Fitting a helical minibinder to a DUF2007 protein

A surface that mixes hydrophobic side chains, exposed backbone and charged groups poses a chemical problem: a binder must cover the greasy parts while compensating any polar group it takes away from water. The target here, a DUF2007 domain-containing protein from Sphingomonadales, presents such a surface to an 85-residue minibinder. Every complex described is a computed model, and every binding outcome is a prediction rather than a measurement.

Target sequence: MPLVELSRYYDRFAADVARSRLEAEGIGAVLFDTEVWAGMGMLMPVRLMVLDEDADAARTLLETSA

Starting binder: DEEDFKEVFNLAFNIIFSKDPKRKKMYIKMLERLIEEMDDPLAELVYEMLEEFAEVAEEAKNPENKEEIFEKFKKVLEKYIERAQ

Predicted structure:
Amino acid sequence: MPLVELSRYYDRFAADVARSRLEAEGIGAVLFDTEVWAGMGMLMPVRLMVLDEDADAARTLLETSA
Amino acid sequence: DEEDFKEVFNLAFNIIFSKDPKRKKMYIKMLERLIEEMDDPLAELVYEMLEEFAEVAEEAKNPENKEEIFEKFKKVLEKYIERAQ
């Protein structure tokens, strides 16, 4: 599977920040958020996804920034 | 198979509504990587679904109406999930 889920966010702003942090370090990231758009609800999380080969670097980067 | 169609759907939606060219390029790359790992029958269905997504997006007169476009995309997605069963 070429895409890996790093994290789930119930706050779209937090997901946007995490994606931006990865992008600043050259790691491409996409938000899987279509369930949120469909329901307009706060119950379905936004999923932060990266390529499998970037997963370890991405996790380290997000943990260090926390 | 159902998860594969959903991942393609999420990438396609992100591609169409991303205004940043760098993000669009990355998401297209991710989509190509996803399709490359599919067997030929699944990839053919995914390409058909992508063509229908493109038609929906092109026929939309108001790109601000994300909810309407999303609902049309969802109907296309459900069609292809059912056909793959």
């Amino acid at each position: 599977m070429p895409l890996v889920e790093l994290s789930r966010y119930y706050d779209r702003f937090a997901a946007d920040v995490a994606r931006s942090r990865l992008e600043a370090e050259g790691i491409g990231a996409v938000l899987f958020d279509t369930e949120v758009w469909a329901g307009m609800g706060m119950l379905m999380p936004v999923r932060l996804m990266v390529l499998d080969e970037d997963a370890d670097a991405a996790r380290t980067l997000l943990e260090t920034s926390a | 198979d159902e998860e594969d169609f959903k991942e393609v759907f999420n990438l396609a939606f992100n591609i169409i509504f991303s205004k940043d060219p760098k993000r669009k390029k990355m998401y297209i790359k991710m989509l190509e990587r996803l399709i490359e790992e599919m067997d030929d029958p699944l990839a053919e269905l995914v390409y058909e679904m992508l063509e229908e997504f493109a038609e929906v997006a092109e026929e939309a007169k108001n790109p601000e109406n994300k909810e309407e476009i999303f609902e049309k995309f969802k109907k296309v997605l459900e069609k292809y999930i059912e056909r793959a069963q």

Initially, the binder's first two helices lay L11, Y27 and M30 against the target's strands around V30. Binder N14 and Y27 hydrogen-bond to the target backbone, while binder R23 and R33 pair with target E23 and E53. The fourth helix meets the loop around target W37.

The first step combines F9K and K74Y, and the variant is predicted to be about as effective as the starting binder. In helix 1, F9 rests on target T34, whereas K9 forms a salt bridge with target E35. Position 74, in helix 4, has no lasting contact either way. The new charge pair may simply offset lost packing. Neither mutation is kept.

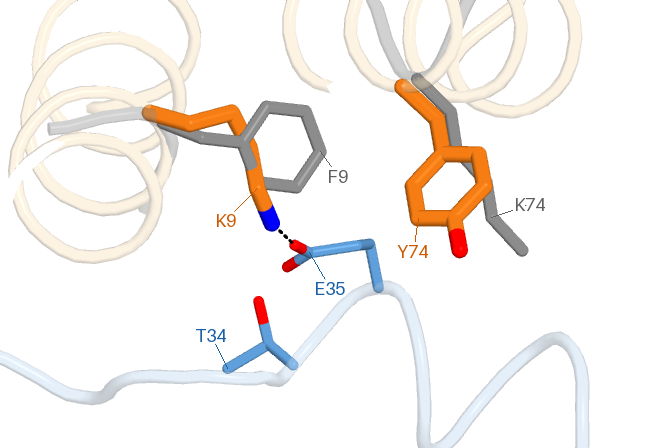
F9K and K74Y with target T34 and E35, showing old side chains in gray, new ones in orange and target residues in blue. Dashes in these pictures mark polar contacts in a single prediction; the description keeps to bonds found in a majority of the models.

If the binder is edited by E67R and E71M, it is expected to bind more strongly. In helix 4, R67 now grazes target A38, while position 71 gives up a similarly faint contact. Elsewhere, binder N10 gains a hydrogen bond to target D33. Removing negative charge near an acidic loop plausibly helps, although the mutations' effects cannot be separated. Both carry forward.

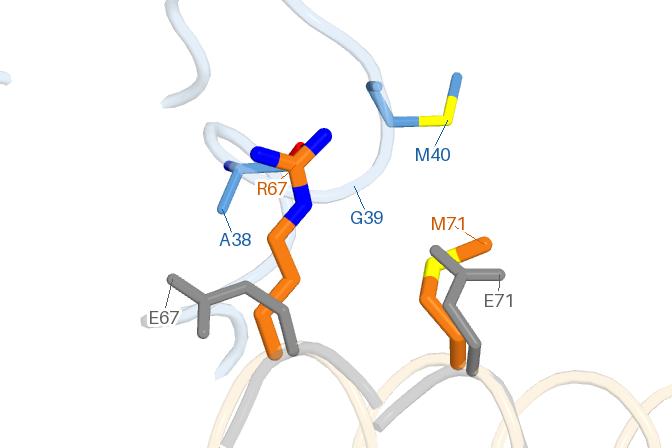
E67R and E71M with target A38, G39 and M40.

When it comes to E44R, L50A and F70Y, predicted binding gets worse than in the best design so far. Binder F70 lies against target E35 and V36, but Y70 only skims E35 and A38. Positions 44 and 50, in helix 3, do not engage the target. Looser loop packing could be responsible, as could weaker support within the binder from the small alanine. The set is dropped.

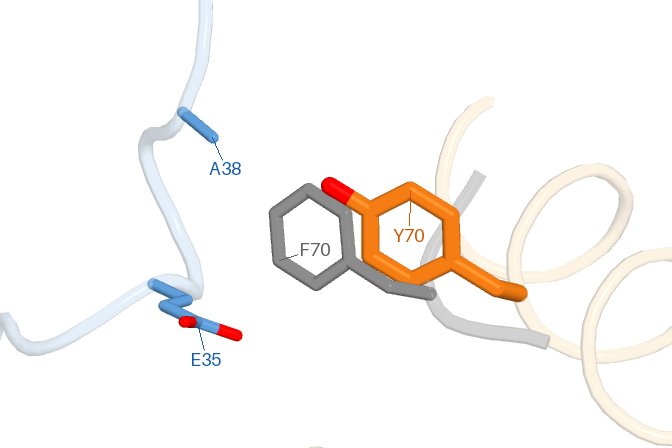
F70Y near target E35 and A38, with the old binder superimposed on the new pose.

Following I16A and F70Y, the binder is predicted to hold about as tightly as the best design so far. Position 16, in helix 1, stays out of the interface, and Y70 keeps contact with target E35 but not V36. Tyrosine therefore seems tolerable, which casts suspicion on the previous step's helix 3 mutations. Neither change is adopted.

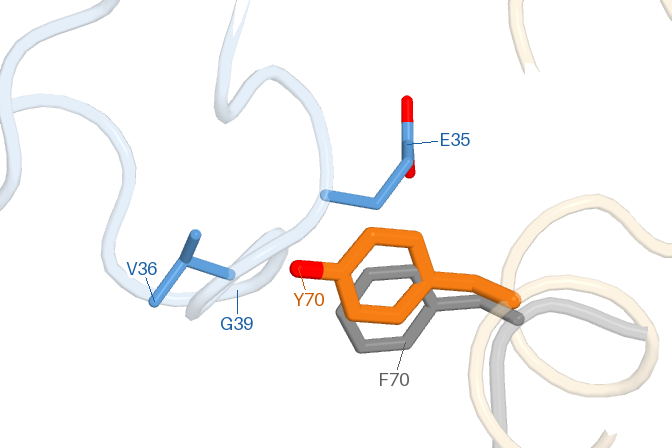
F70Y beside target E35, V36 and G39.

As a variant of the best design so far, E7D with L34V and F70W is a stronger predicted binder. D7 preserves contacts with target M1 and F32. In helix 2, V34 touches target M1, P2 and L3, where leucine reached only P2. The broad indole of W70 adds target D33 to E35 and V36. Better coverage at either site could explain the gain, which comes despite binder Y27 losing its hydrogen bond to target R19. All three mutations carry forward.

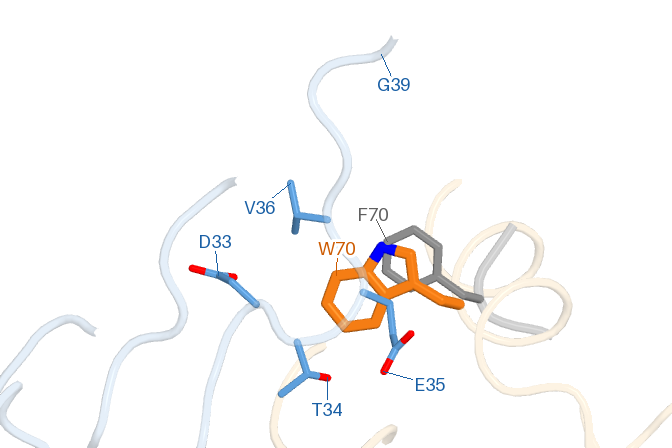
F70W with target D33, T34, E35, V36 and G39.

With F13Q, R33I and R67Y, the binder is expected to bind far less strongly. In helix 1, Q13 only brushes target E35, where phenylalanine packed. I33, in helix 2, touches target P2 and L51 but cannot replace arginine's salt bridge to target E53, and Y67 lets go of target W37. Any of these losses may matter, and the mutations are discarded.

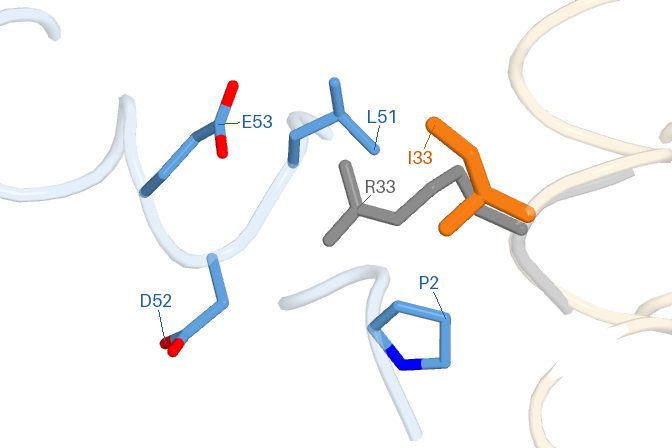
R33I with target P2, L51, D52 and E53.

For E37K and K66E, modelled binding gets worse. In helix 2, K37 still meets target P2 but loses glutamate's hydrogen bond to the backbone of target M1. In helix 4, K66 sits near the positive target R12, while E66 sits near the negative target E35. The pair apparently sacrifices a hydrogen bond while exchanging one repulsion for another, and is not kept.

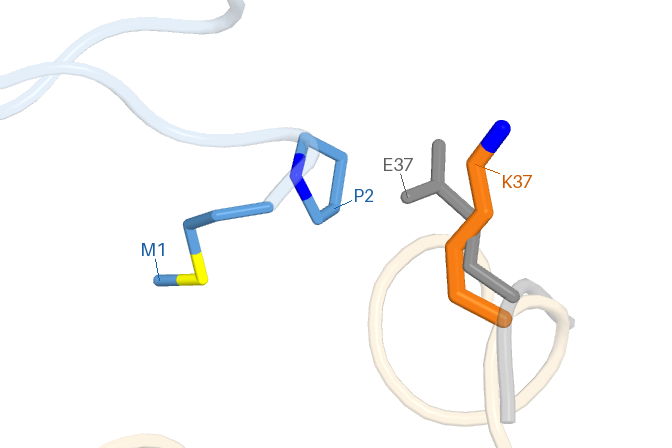
E37K beside target M1 and P2.

Following R23K, M30R and W70N, the binder is predicted to hold far less tightly. The variant has no reliable modelled placement, so only the old contacts offer clues. Binder R23 pairs with target E23, W70 covers the acidic loop, and M30 nestles among target L3, V30 and L51. Burying arginine in that hydrophobic patch is a likely cost, though not an isolated one. Nothing is retained.

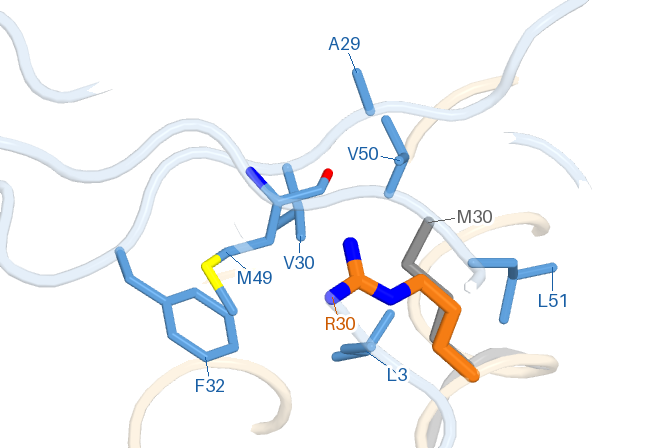
M30R, overlaid on the earlier design's pose, with target L3, A29, V30, F32, M49, V50 and L51.

The variant carrying R23H, M26L and M30W, all in helix 2, is a much weaker predicted binder. H23 replaces the salt bridge to target E23 with a hydrogen bond, and L26 scarcely reaches target G28, against which methionine rested. W30 keeps methionine's partners, yet binder V34 loses target L3. The bulky ring may disturb neighboring packing. This set is also dropped.

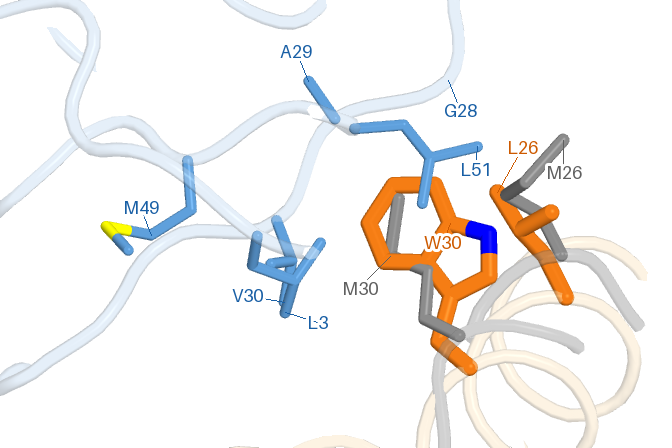
M30W and M26L with target L3, G28, A29, V30, M49 and L51.

If the binder receives N14E, R23W and M26Y, it is expected to bind much less strongly. E14 still touches target V30 but loses the hydrogen bond to the backbone of target L31. W23 lies against target E23 without a salt bridge. Y26 adds contact with target L51 and a hydrogen bond to target D54, but these apparently cannot repay the lost polar pairings. None is kept.

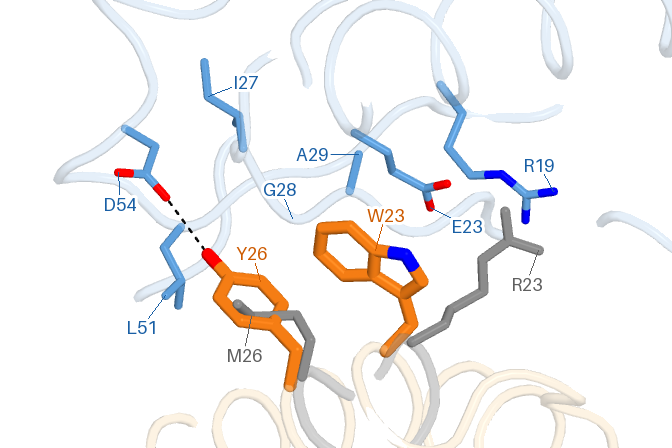
R23W and M26Y with target R19, E23, I27, G28, A29, L51 and D54.

Turning to L11I, R23P and M30I, predicted binding gets far worse. Both isoleucines lose target V30, suggesting that side chains branched near the backbone fit this patch poorly, however hydrophobic they are. P23 forfeits the salt bridge to target E23 and may distort helix 2, where Y27 loses its hydrogen bond to the backbone of target A29. The best design so far stands.

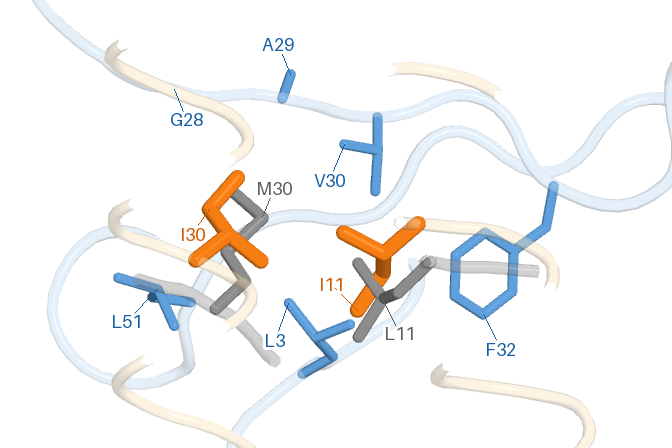
M30I and L11I with target L3, G28, A29, V30, F32 and L51.

After N10L and N14D, the modelled grip is far weaker. In helix 1, L10 retains packing against target F32 but loses asparagine's hydrogen bonds to target D33. D14 loses the bond to the backbone of target L31. An asparagine side chain can both donate and accept hydrogen bonds, whereas charged aspartate only accepts and leucine does neither, which probably explains the decline. Both asparagines stay.

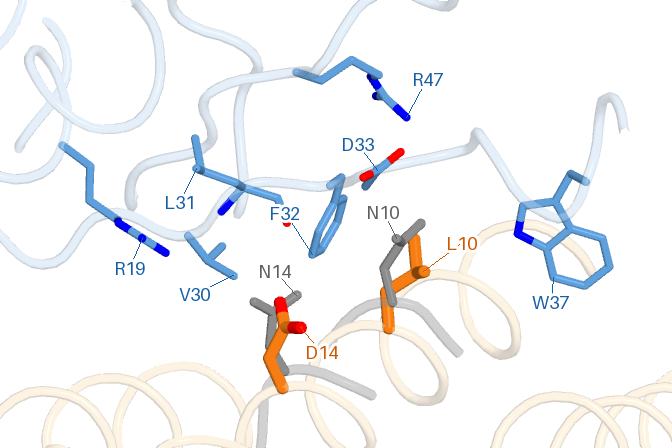
N10L and N14D with target R19, V30, L31, F32, D33, W37 and R47.

As a variant of the best design so far, L11F with Y27R and R67E is a far weaker predicted binder. F11 keeps leucine's partners. R27 loses tyrosine's hydrogen bond to the backbone of target A29 and brings positive charge close to target R19, while E67 abandons target W37. These last two changes look the likelier causes, but all three are discarded.

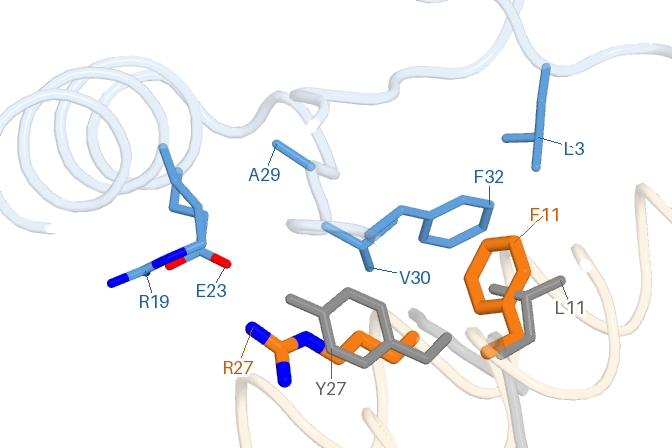
Y27R and L11F with target L3, R19, E23, A29, V30 and F32.

If the binder is edited by K6D, L42E and K66R, it is expected to bind more strongly. Positions 6 and 42, in helices 1 and 3, have no persistent target contact before or after. R66 remains near target R12, as lysine was, but now lies against target E35 and forms a salt bridge with it. That pairing is the most visible explanation, though the other mutations may contribute indirectly. All three carry forward.

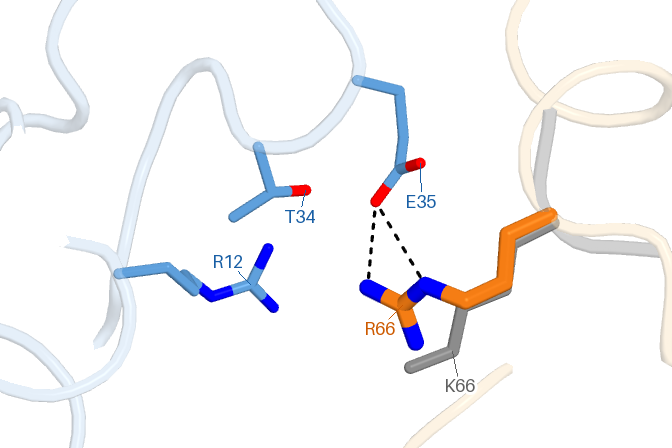
K66R with target R12, T34 and E35.

When it comes to E3R, F13L and R67E, computed binding gets worse. Binder position 3, in helix 1, touches target M1 either way. L13 only grazes target E35, and E67 trades packing against target W37 for glancing contacts farther along the loop. A looser hold on this loop may be the cost. The set is dropped.

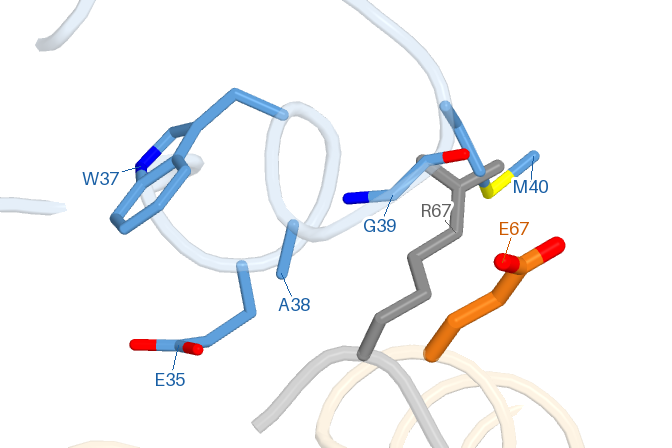
R67E with target E35, W37, A38, G39 and M40.

Following E3L, F13Y and R33L, the binder is predicted to hold far less tightly. Binder position 3 loses target M1. Y13 gains a hydrogen bond to target E35, but binder R66 loses its salt bridge there, perhaps through competition. L33 keeps target L51 and loses the bridge to target E53, echoing the earlier isoleucine and suggesting that charge matters here. None is adopted.

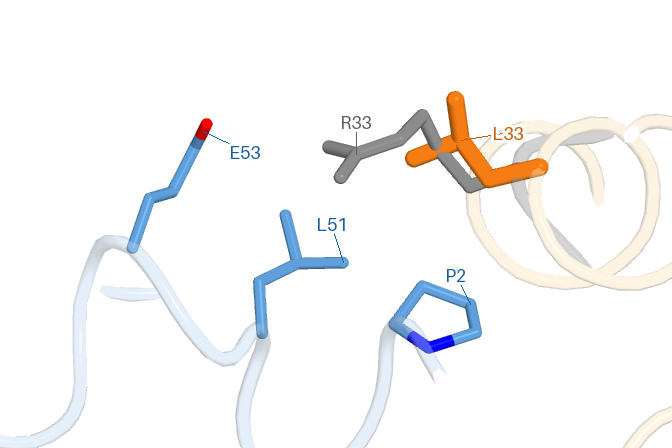
R33L with target P2, L51 and E53.

The variant with D7Y, L11Y and R33Y is a far weaker predicted binder, and its position on the target is too uncertain to assign contacts. Beforehand, binder D7 and L11 both lean on target F32, so tyrosines might crowd that spot. Y33 also lacks the charge that paired with target E53. The mutations are left behind.

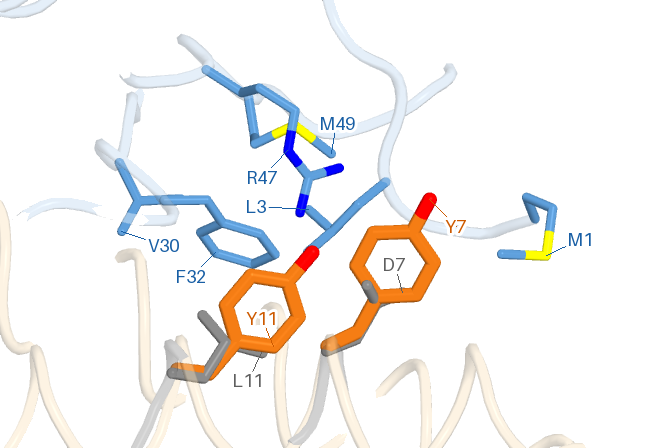
D7Y and L11Y, overlaid on the earlier design's pose, with target M1, L3, V30, F32, R47 and M49.

With K22R and R67K, the binder is expected to bind about as strongly as the best design so far. Position 22, in helix 2, remains disengaged. K67 loses arginine's contact with target W37 and merely brushes target E35 and A38, hinting that positive charge matters more here than that particular packing. Neither mutation is kept.

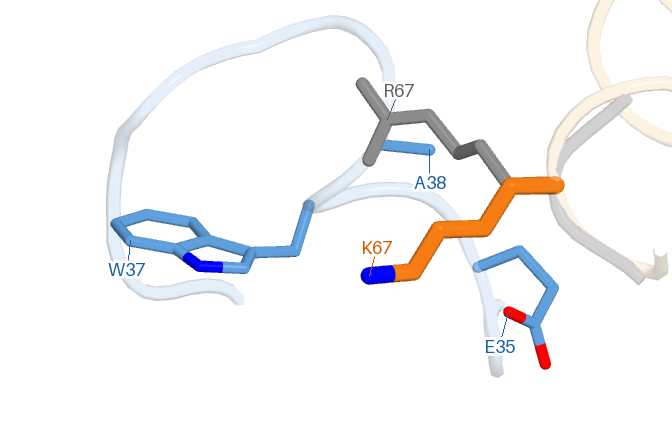
R67K with target E35, W37 and A38.

The best design overall carries K6D, E7D, L34V, L42E, K66R, E67R, F70W and E71M. It is predicted to bind far better than the starting binder, and its interface is modelled with confidence.

Final binder: DEEDFDDVFNLAFNIIFSKDPKRKKMYIKMLERVIEEMDDPEAELVYEMLEEFAEVAEEAKNPENRREIWMKFKKVLEKYIERAQ

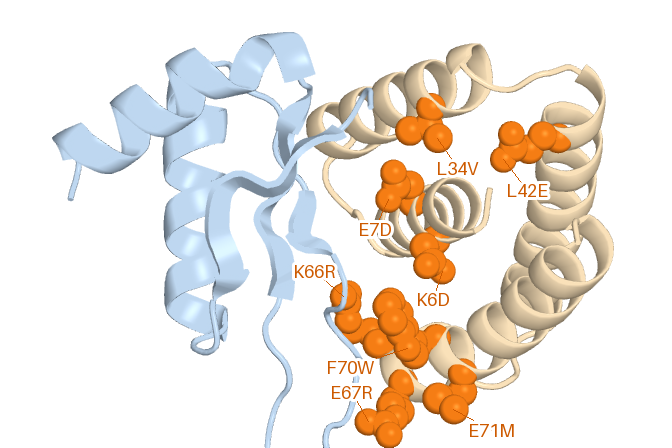
The whole final complex, with the target in pale blue, the binder in pale orange and side chains that differ from the start as orange spheres.

For this target, the predictions favor a fitted hydrophobic center surrounded by specific polar partners, although grouped mutations leave individual roles inferred. Binder L11 and M30 cover the patch formed by target L3, V30, F32 and L51, with V34 at its edge. Binder N10, N14 and Y27 supply neutral side chains that hydrogen-bond to the target backbone. Arginines at binder positions 23, 33 and 66 pair with target E23, E53 and E35, respectively. Along the acidic loop, the favored binder offers aromatic surfaces at F13 and W70 and a positive side chain at 67.

The predictions disfavor sets that put charge, bulky rings or beta-branched side chains at binder positions 11 or 30, remove the backbone hydrogen bonds, or place glutamate at 66 or 67. They also argue against trading the salt bridges of binder R23 and R33 for extra hydrophobic contact.